Side-chain replacements in a nanobody against a 14-3-3 protein

The target is a eukaryotic 14-3-3 domain-containing protein: MDRTDLIQKAKLAEQAERYDDMADCMREVTEMGDICNNVLKLLDNYLITNSKNPESKVFYLKMKGDYYRYLAEVASGDNKSKTIENSQQAYQSAFDISKTEMEPTHPIRLGLALNFSVFFYEILNSPDKACELAKKAFDDAIAELDQLHEESYKDSTLIMQLLRDNLTLWTSDNAPEEGNAGEGEAGETEN

The starting nanobody, numbered sequentially rather than by an antibody scheme, is: QVQLQESGGGLVQAGGSLRLSCTTSGFTSSDYIDSWFRQAPGEEREFVGAILSSSGSTDYADSVEGRFTISRDNAKNTFYLQMNSLKTEDTAVYYCARLPEIPRPRRDAGVELVWGQGTQVTVSS

Structure prediction before any mutation:
């Protein structure tokens, strides 16, 4: 076998492996989209429309935001832009209700703030807004720790810890360069 | 492998009671929406009720409010549908469903909706 034959065989093997990997990737994208659409159909057609108390409505709207966010990770083009818009609207609706109807220490309100802040950071590429939202939620919960119910204590403190962990990660990644601190306080205010 | 298994279906006379159970296994998330749906022959699937894992808050369809109660037993990984004052129009296949949630956005297989296989409830007059 001459040198030219060996080189050509190596190129063909590389191409074949790459096509197989592409097919696996395309199948995974399709399956995630179907999963998200099935859940969004359940939320829109049954759960949100039948919700009768603010707590469950916030939870369903948060999940609607979550599944549109997951869908946005596999969407492209104009469809991605619309999916992002739907995610933000669902999160915002849940957020507005949670601020008037739930205590700052409520696990659902905290979980919403966590996921909405991640939406700003990962989907909108808005680290300042993400940190602001997460910090506000953490600080409001800290201020009312004496109202924390025993039955939700573990869930609430776990989510508060996750908010704190994200703030720490995001402020060290987006820490202002030495000449420009941004607002200078973002990562240093005590959470 | 996540699984839901319904039990407790059967034949009951109108005015009677029945309790359905849904045993869950394989789930790794701590937050869920646990729900019951039903489907009568020739009809679309209908919401019955839901309970949130984090608070125990419940929602019910108007057609069952005051007669049906959803509850959970976390130690047994089971949630229930207590059906009282049963009517012939409650005859259906009843499905449990769980929608798991993960508080941080790491994408895990646990974000998908899971259905049970259904259990028949028949209410005779």
């Amino acid at each position: 076998m001459d040198r030219t034959d060996l080189i050509q065989k190596a190129k063909l093997a590389e191409q074949a492996e790459r096509y197989d990997d592409m097919a696996d990737c395309m199948r995974e994208v399709t399956e995630m989209g179907d999963i998200c659409n099935n859940v969004l159909k359940l939320l829109d057609n049954y759960l949100i429309t039948n919700s009768k108390n603010p707590e469950s409505k916030v939870f369903y709207l948060k999940m609607k935001g979550d599944y549109y966010r997951y869908l946005a990770e596999v969407a492209s083009g104009d469809n991605k832009s619309k999916t992002i818009e739907n995610s933000q609207q669902a999160y915002q609706s849940a957020f507005d209700i949670s601020k008037t109807e739930m205590e700052p220490t409520h696990p659902i309100r905290l979980g919403l703030a966590l996921n909405f802040s991640v939406f700003f950071y990962e989907i909108l590429n808005s680290p300042d807004k993400a940190c602001e939202l997460a910090k506000k939620a953490f600080d409001d919960a800290i201020a009312e720790l004496d109202q924390l119910h025993e039955e939700s204590y573990k869930d609430s403190t776990l989510i508060m810890q996750l908010l704190r962990d994200n703030l720490t990660l995001w402020t060290s990644d987006n820490a202002p360069e030495e000449g420009n601190a941004g607002e200078g306080e973002a990562g240093e205010t005590e959470n | 492998q996540v699984q839901l298994q319904e039990s407790g279906g059967g034949l009951v006379q109108a005015g009677g009671s029945l309790r359905l159970s849904c045993t869950t296994s394989g789930f790794t998330s701590s937050d869920y929406i646990d729900s019951w749906f039903r489907q009568a022959p020739g009809e679309e699937r209908e919401f019955v009720g839901a309970i949130l894992s984090s608070s125990g808050s419940t929602d019910y369809a108007d057609s069952v409010e005051g007669r049906f109660t959803i509850s959970r037993d976390n130690a047994k990984n089971t949630f229930y549908l207590q059906m009282n004052s049963l009517k012939t129009e409650d005859t259906a296949v009843y499905y449990c469903a769980r929608l798991p949630e993960i508080p941080r956005p790491r994408r895990d297989a646990g974000v998908e909706l899971v259905w049970g296989q259904g259990t028949q409830v028949t209410v005779s007059s």

Nothing here is measured: all structures and effects on binding are a model's predictions.

Step 1. What does p.Leu52Tyr/p.Asp59Gln, in CDR2, do to the starting design?

Prediction: The effect is strongly negative. Originally, Leu52 rests against target Glu55, Ser56, Phe59 and Tyr60, while Asp59 hydrogen-bonds to target Ser56, Tyr60 and the Lys52 backbone. The variant cannot be placed reliably on the target, so contacts cannot tell us which replacement is responsible. The starting design stays.

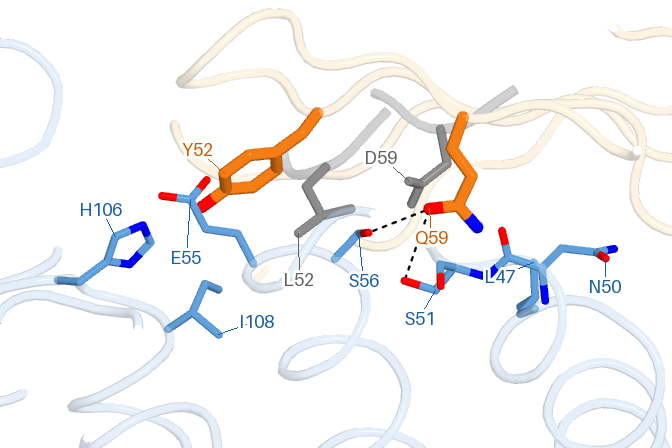
The p.Leu52Tyr/p.Asp59Gln replacements, old side chains gray and new ones orange, with target residues including Asn50, Glu55 and Ser56 in blue. In every panel, a dashed line is a polar contact in that particular model; the text counts only contacts that most of the models share.

Step 2. How does p.Leu52Phe/p.Gly110Pro, spanning CDR2 and CDR3, compare with the start?

Prediction: It ranks lower and is dropped. Phe52 keeps leucine's contacts except target Glu55, and Pro110 reaches target Cys36, Tyr67 and Tyr70, where glycine had no stable partner. The binder also shifts position, so the added contacts may come at the expense of overall fit.

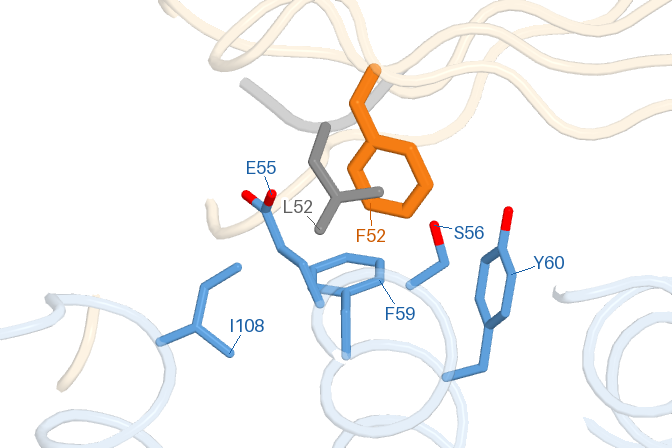
The p.Leu52Phe replacement beside target Ser56, Phe59 and Tyr60.

Step 3. What follows from p.Asp31Asn/p.Leu52Phe/p.Pro100Asp/p.Ala109Leu, across all three CDRs?

Prediction: This set is predicted to be highly beneficial and becomes the best design so far. Unlike alanine, Leu109 engages target Leu114 and Ile159, and its backbone hydrogen-bonds to target Lys62 and Asn115. Covering that hydrophobic patch plausibly anchors CDR3, where Arg104 gains a hydrogen bond to target Tyr70 and Arg106 a salt bridge to target Glu73.

Phe52 meets target Glu55, Phe59 and Ile108. Asn31 grazes target Asp155, which aspartate might repel, and Asp100 gives up proline's faint contact with target Met63. All four replacements carry forward, and none can be credited alone.

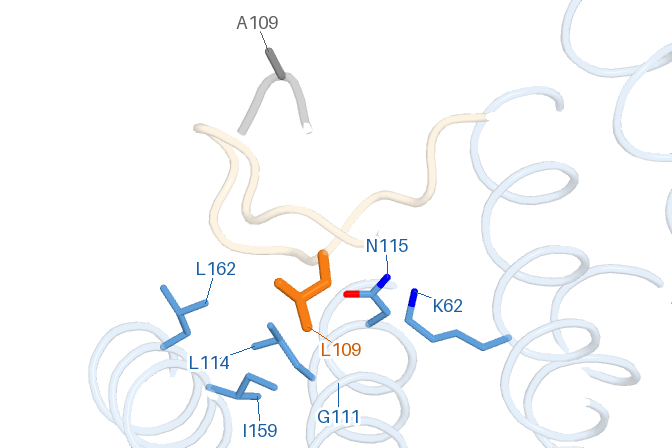
The p.Ala109Leu replacement near target Leu114, Asn115 and Ile159, with the old binder overlaid on the new pose.

Step 4. How does p.Ser30Asn/p.Ser55Arg/p.Ser57Tyr/p.Arg106Asn fare against the best design so far?

Prediction: It ranks about level and is not kept. In CDR2, Arg55 trades serine's hydrogen bond to target Glu55 for a salt bridge to target Glu103 and a hydrogen bond to His149, while Tyr57 adds contact with target Glu55. Asn106 loses salt bridges to target Asp2 and Glu73, and Asn30 changes little. Gains and losses may cancel.

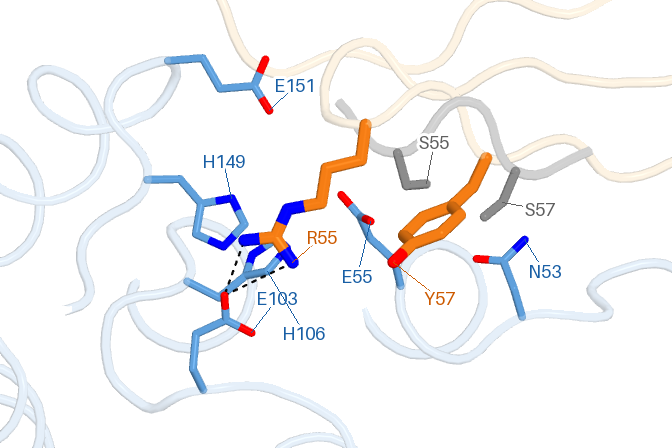
The p.Ser55Arg/p.Ser57Tyr replacements near target Asn53, Glu55, Glu103 and His149.

Step 5. What is the effect of p.Asn31Met/p.Asp59Gln?

Prediction: The pair is predicted to be severely damaging. In CDR1, Met31 turns light contacts into packing against target Pro107, Asp155 and Ile159. Gln59, however, abandons aspartate's hydrogen bonds to target Lys52, Asn53 and Ser56, bonding instead to the target's Asn50 backbone and Tyr60. That loop may prefer a carboxylate to a neutral amide. Neither replacement is retained.

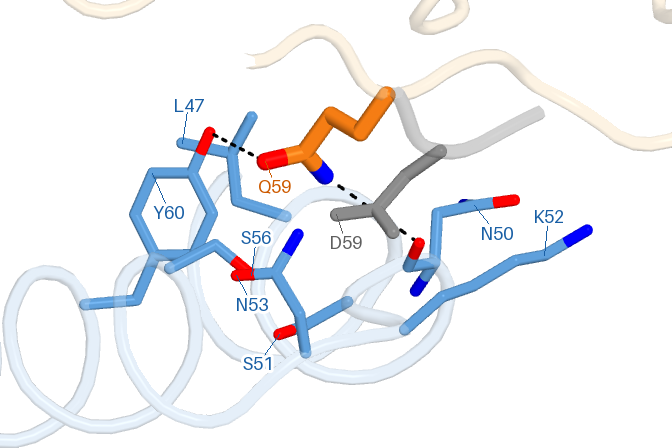
The p.Asp59Gln replacement among target Asn50, Lys52, Asn53, Ser56 and Tyr60.

Step 6. What about p.Asp59Glu/p.Leu113Phe?

Prediction: The pair is predicted to be neutral and is not adopted. Glu59 preserves the hydrogen bonds to target Lys52, Asn53 and Ser56, suggesting that the acid matters more than its length. In CDR3, Phe113 lies against target Val39, Leu42 and Met63, where leucine only brushed Leu42, but the pair shows no net gain.

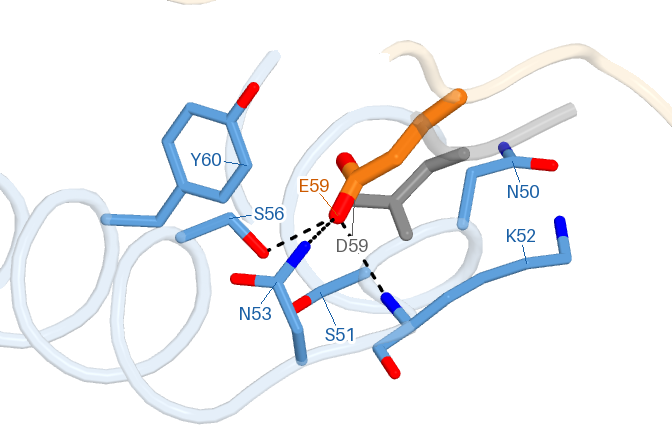
The p.Asp59Glu replacement beside target Lys52, Asn53 and Ser56.

Step 7. Where does p.Phe52Gly/p.Leu99Ile/p.Glu101Ser/p.Pro103Leu rank?

Prediction: It ranks lower, so the best design so far stands. Gly52 loses the ring's contacts with target Glu55, Phe59 and Ile108. In CDR3, Ser101 loses contact with target Phe59 and the salt bridge to Lys62, Ile99 keeps leucine's hydrophobic partners, and Leu103 loses a marginal contact. Uncovering the surface around target Phe59 is a plausible cost.

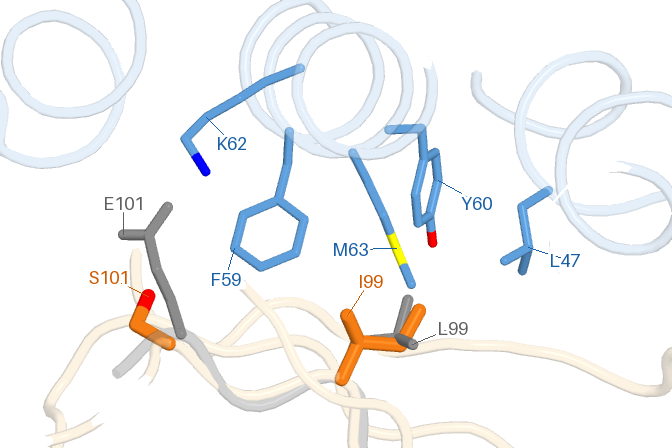
The p.Leu99Ile/p.Glu101Ser replacements near target Phe59, Tyr60, Lys62 and Met63.

Step 8. What happens with p.Ser30Arg/p.Ile33Asn/p.Asp59Arg/p.Val111Ile?

Prediction: The effect is negative, and the set is discarded. Arg30 gains a salt bridge to target Asp155, and Ile111 keeps valine's contacts. Asn33 hydrogen-bonds to target Tyr60 but gives up target Phe59. Arg59 loses aspartate's hydrogen bonds, and framework Glu65 loses its salt bridge to target Lys52. A long cation probably suits this lysine-bearing loop poorly.

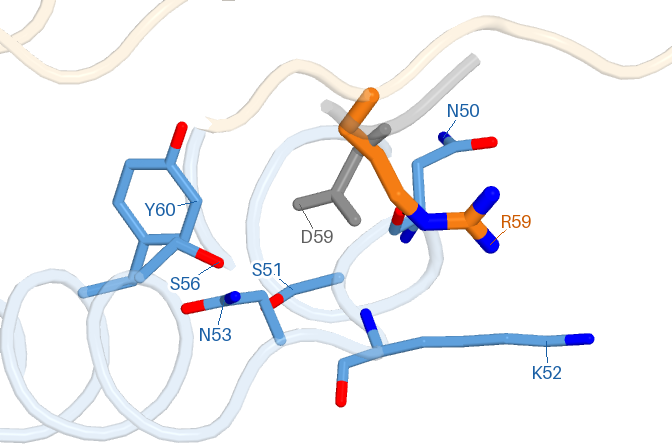
The p.Asp59Arg replacement beside target Asn50, Lys52, Asn53 and Ser56.

Step 9. How does p.Ser54Arg/p.Asp59Leu/p.Arg107Ile/p.Leu109Tyr fare?

Prediction: It is predicted to be strongly deleterious and is set aside. Arg54 gains a salt bridge to target Glu55, but nonpolar Leu59 cannot reproduce aspartate's hydrogen bonds. Ile107 and Tyr109 keep their backbone bonds while losing packing against target Asn166 and Leu114, respectively. The missing acid fits earlier steps, although its share is not isolated.

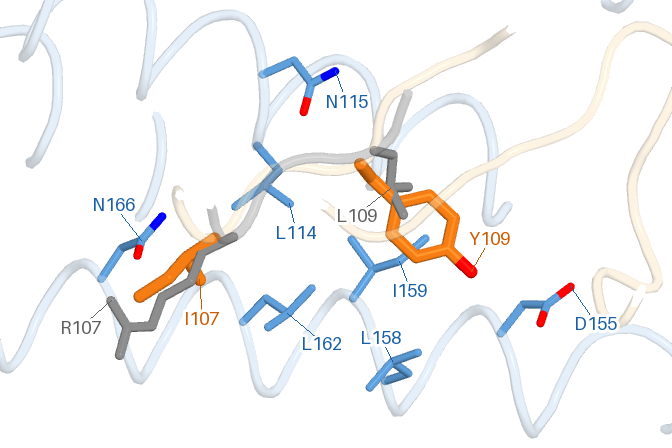
The p.Arg107Ile/p.Leu109Tyr replacements near target Leu114, Ile159 and Asn166.

Step 10. What does p.Phe52Tyr/p.Asp59Glu/p.Glu101Lys/p.Leu109Tyr do?

Prediction: It is predicted to be tolerated, ranking about the same, and is not carried forward. Glu59 again holds the target loop, Tyr52 still covers target Glu55 and Phe59, and Tyr109 meets target Gly111 and Ile159. Lys101 has no lasting partner, so the salt bridge to target Lys62 seems dispensable here. New hydrogen bonds from binder Ser30 to target Glu151 and Asp155 may compensate.

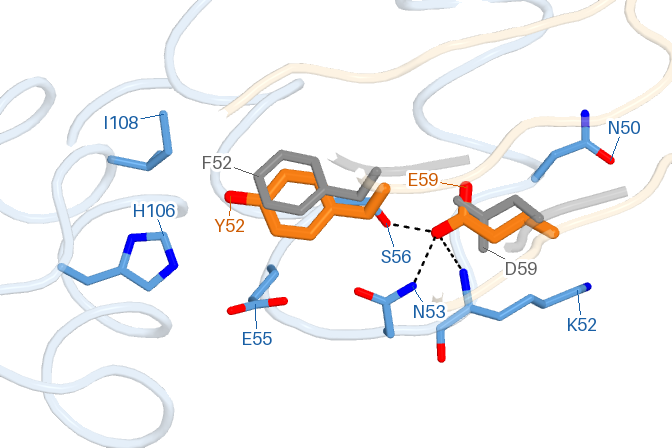
The p.Phe52Tyr/p.Asp59Glu replacements near target Lys52, Asn53, Glu55 and Ser56.

Step 11. How does p.Glu101Tyr/p.Leu113Val compare?

Prediction: It ranks lower and is dropped. Tyr101 exchanges the salt bridge for packing against target Lys62 and Ile108, and keeps target Phe59. Val113, like leucine, only skims the target. Binder Arg104 loses its hydrogen bond to target Tyr70. Step 10 tolerates both polar losses, so the contacts do not clearly explain the decline.

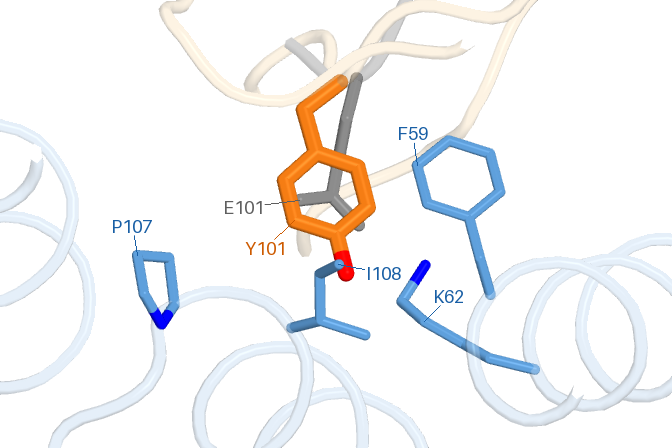
The p.Glu101Tyr replacement beside target Phe59, Lys62 and Ile108.

Step 12. What follows from p.Pro103Thr/p.Leu109Tyr, both in CDR3?

Prediction: The effect is strongly negative, and neither is kept. Thr103 grazes target Leu158 as proline does, Tyr109 loses target Leu114, and binder Glu101 loses its salt bridge. Since step 10 accommodates Tyr109, its effect may depend on context. Losing proline's rigidity could matter, but the contacts leave this unresolved.

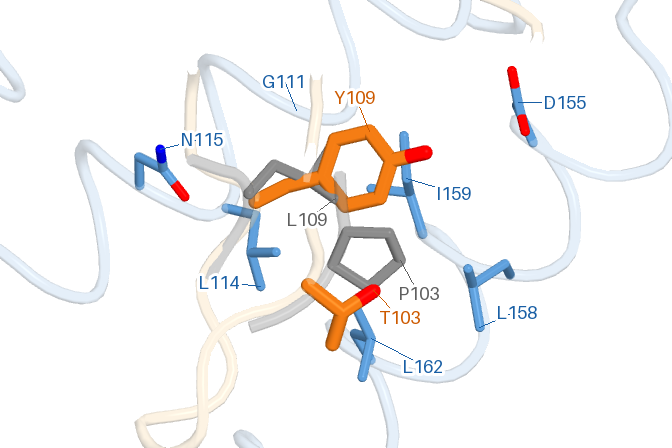
The p.Pro103Thr/p.Leu109Tyr replacements near target Leu114, Leu158 and Ile159.

Step 13. What about p.Arg104Ile/p.Arg107Ser, in the same loop?

Prediction: This pair ranks far lower and is discarded. Ile104 loses both the hydrogen bond and the packing with target Tyr70, and nearby binder Arg106 loses its salt bridge to target Glu73. Ser107 retains the backbone bond to target Asn166 without arginine's packing. Releasing this stretch of CDR3 from the target helix may explain the drop.

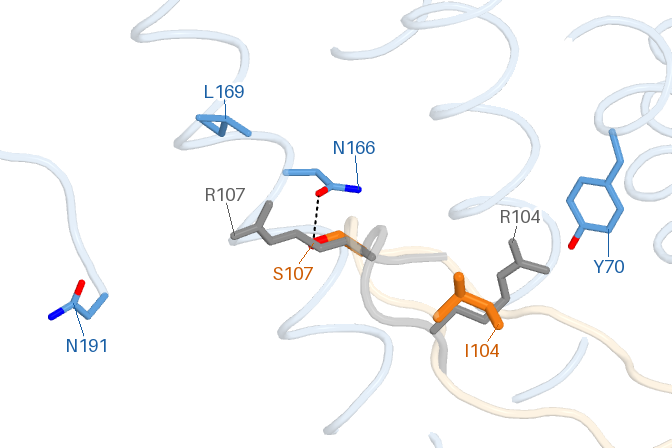
The p.Arg104Ile/p.Arg107Ser replacements near target Tyr70, Asn166 and Leu169.

Step 14. Where does p.Arg107Gly/p.Gly110Val rank?

Prediction: It ranks higher and becomes the best design so far. Gly107 keeps the backbone bond to target Asn166, which needs no side chain. Val110 sits against target Tyr70, which glycine hardly reached, and binder Leu109 adds target Gly111. This packing may outweigh the hydrogen bonds lost from binder Arg104 to target Tyr70 and from binder Leu109 to target Lys62, though neither replacement is tested alone.

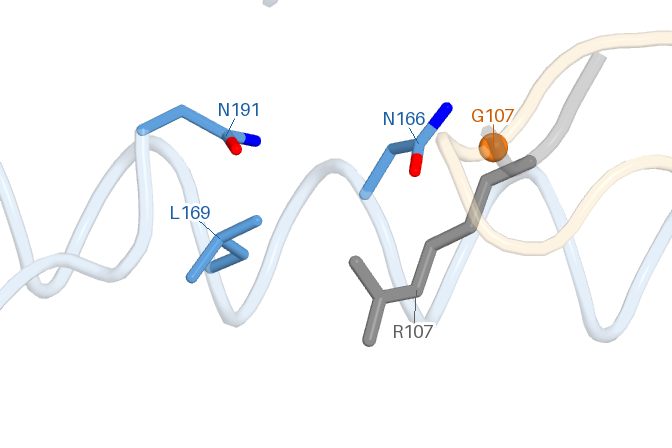
The p.Arg107Gly replacement beside target Asn166 and Leu169.

Step 15. What is the effect of p.Phe52Lys/p.Gly107Phe/p.Leu109Ile/p.Glu112Met?

Prediction: The set is predicted to be highly damaging and is not kept. Lys52 hydrogen-bonds to target Ser56 but loses the ring's hydrophobic partners, target Phe59 and Ile108. Ile109 loses target Gly111 while regaining the backbone bond to target Lys62. Phe107 adds no contact, Met112 merely brushes target Tyr67, and binder Glu101 loses its salt bridge. No single change clearly explains so large a fall.

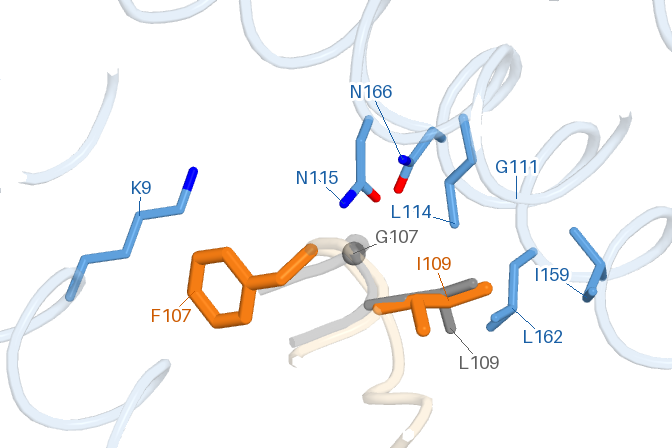
The p.Gly107Phe/p.Leu109Ile replacements near target Gly111, Leu114, Ile159 and Asn166.

Step 16. What happens with p.Ser30Ile/p.Ser57Gly?

Prediction: The pair is predicted to be advantageous and is kept. Ile30 swaps serine's hydrogen bond to target Asp155 for packing against target Asp155, Leu158 and Ile159, a partly hydrophobic surface that plausibly suits it. Neighbouring Asn31 gains target Phe59 and Pro107, hydrogen-bonding to the latter's backbone. Gly57 gives up only a faint contact with target Glu55. Binder Phe52 loses target Phe59 and Ile108, so those particular contacts appear replaceable.

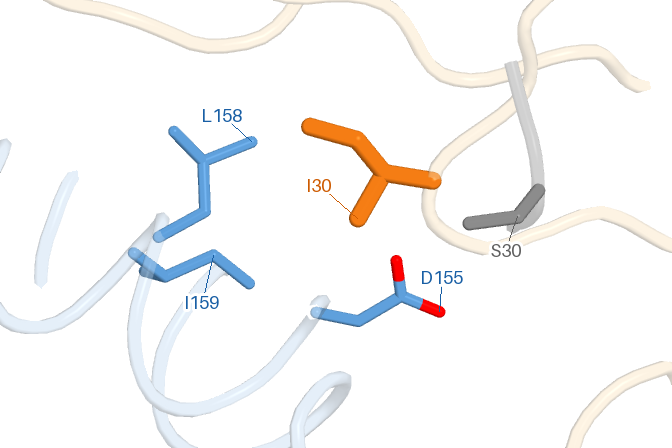
The p.Ser30Ile replacement beside target Asp155, Leu158 and Ile159.

The best design overall combines steps 3, 14 and 16, ranks far higher than the start, and has a confidently predicted interface: QVQLQESGGGLVQAGGSLRLSCTTSGFTSINYIDSWFRQAPGEEREFVGAIFSSSGGTDYADSVEGRFTISRDNAKNTFYLQMNSLKTEDTAVYYCARLDEIPRPRGDLVVELVWGQGTQVTVSS

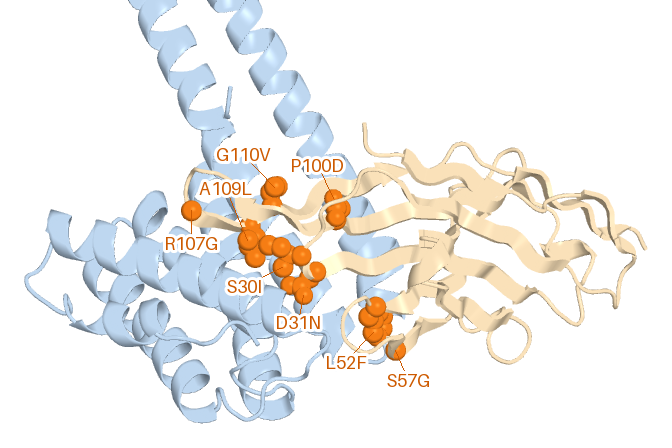
The final complex, with the target pale blue, the binder pale orange and side chains that differ from the start as orange spheres.

Against this target, the predictions favor an acid at binder position 59, either aspartate or glutamate, to hydrogen-bond with target Lys52, Asn53 and Ser56, supported by framework Asp62 and Glu65 pairing with target Lys52. They also favor hydrophobic cover: binder Ile33, Leu99 and Val111 around target Phe59, and framework Phe37 and Phe47 around target Leu47. An aromatic ring at binder position 52 fits beside target Glu55 in the later designs.

In CDR1, the favored design places Ile30 against target Leu158 and Ile159, with neutral Asn31 beside target Pro107. In CDR3, it has Leu109 against target Leu114 and Ile159, Val110 and Arg104 against target Tyr70, and Arg106 paired with target Glu73. Glycine suffices at binder position 107, which bonds through its backbone.

The predictions disfavor combinations that remove the acid at binder position 59, put glycine or lysine at 52, or replace Pro103 or Arg104. Extra contacts alone do not assure a higher rank, and because every step combines replacements, each positional preference remains an inference.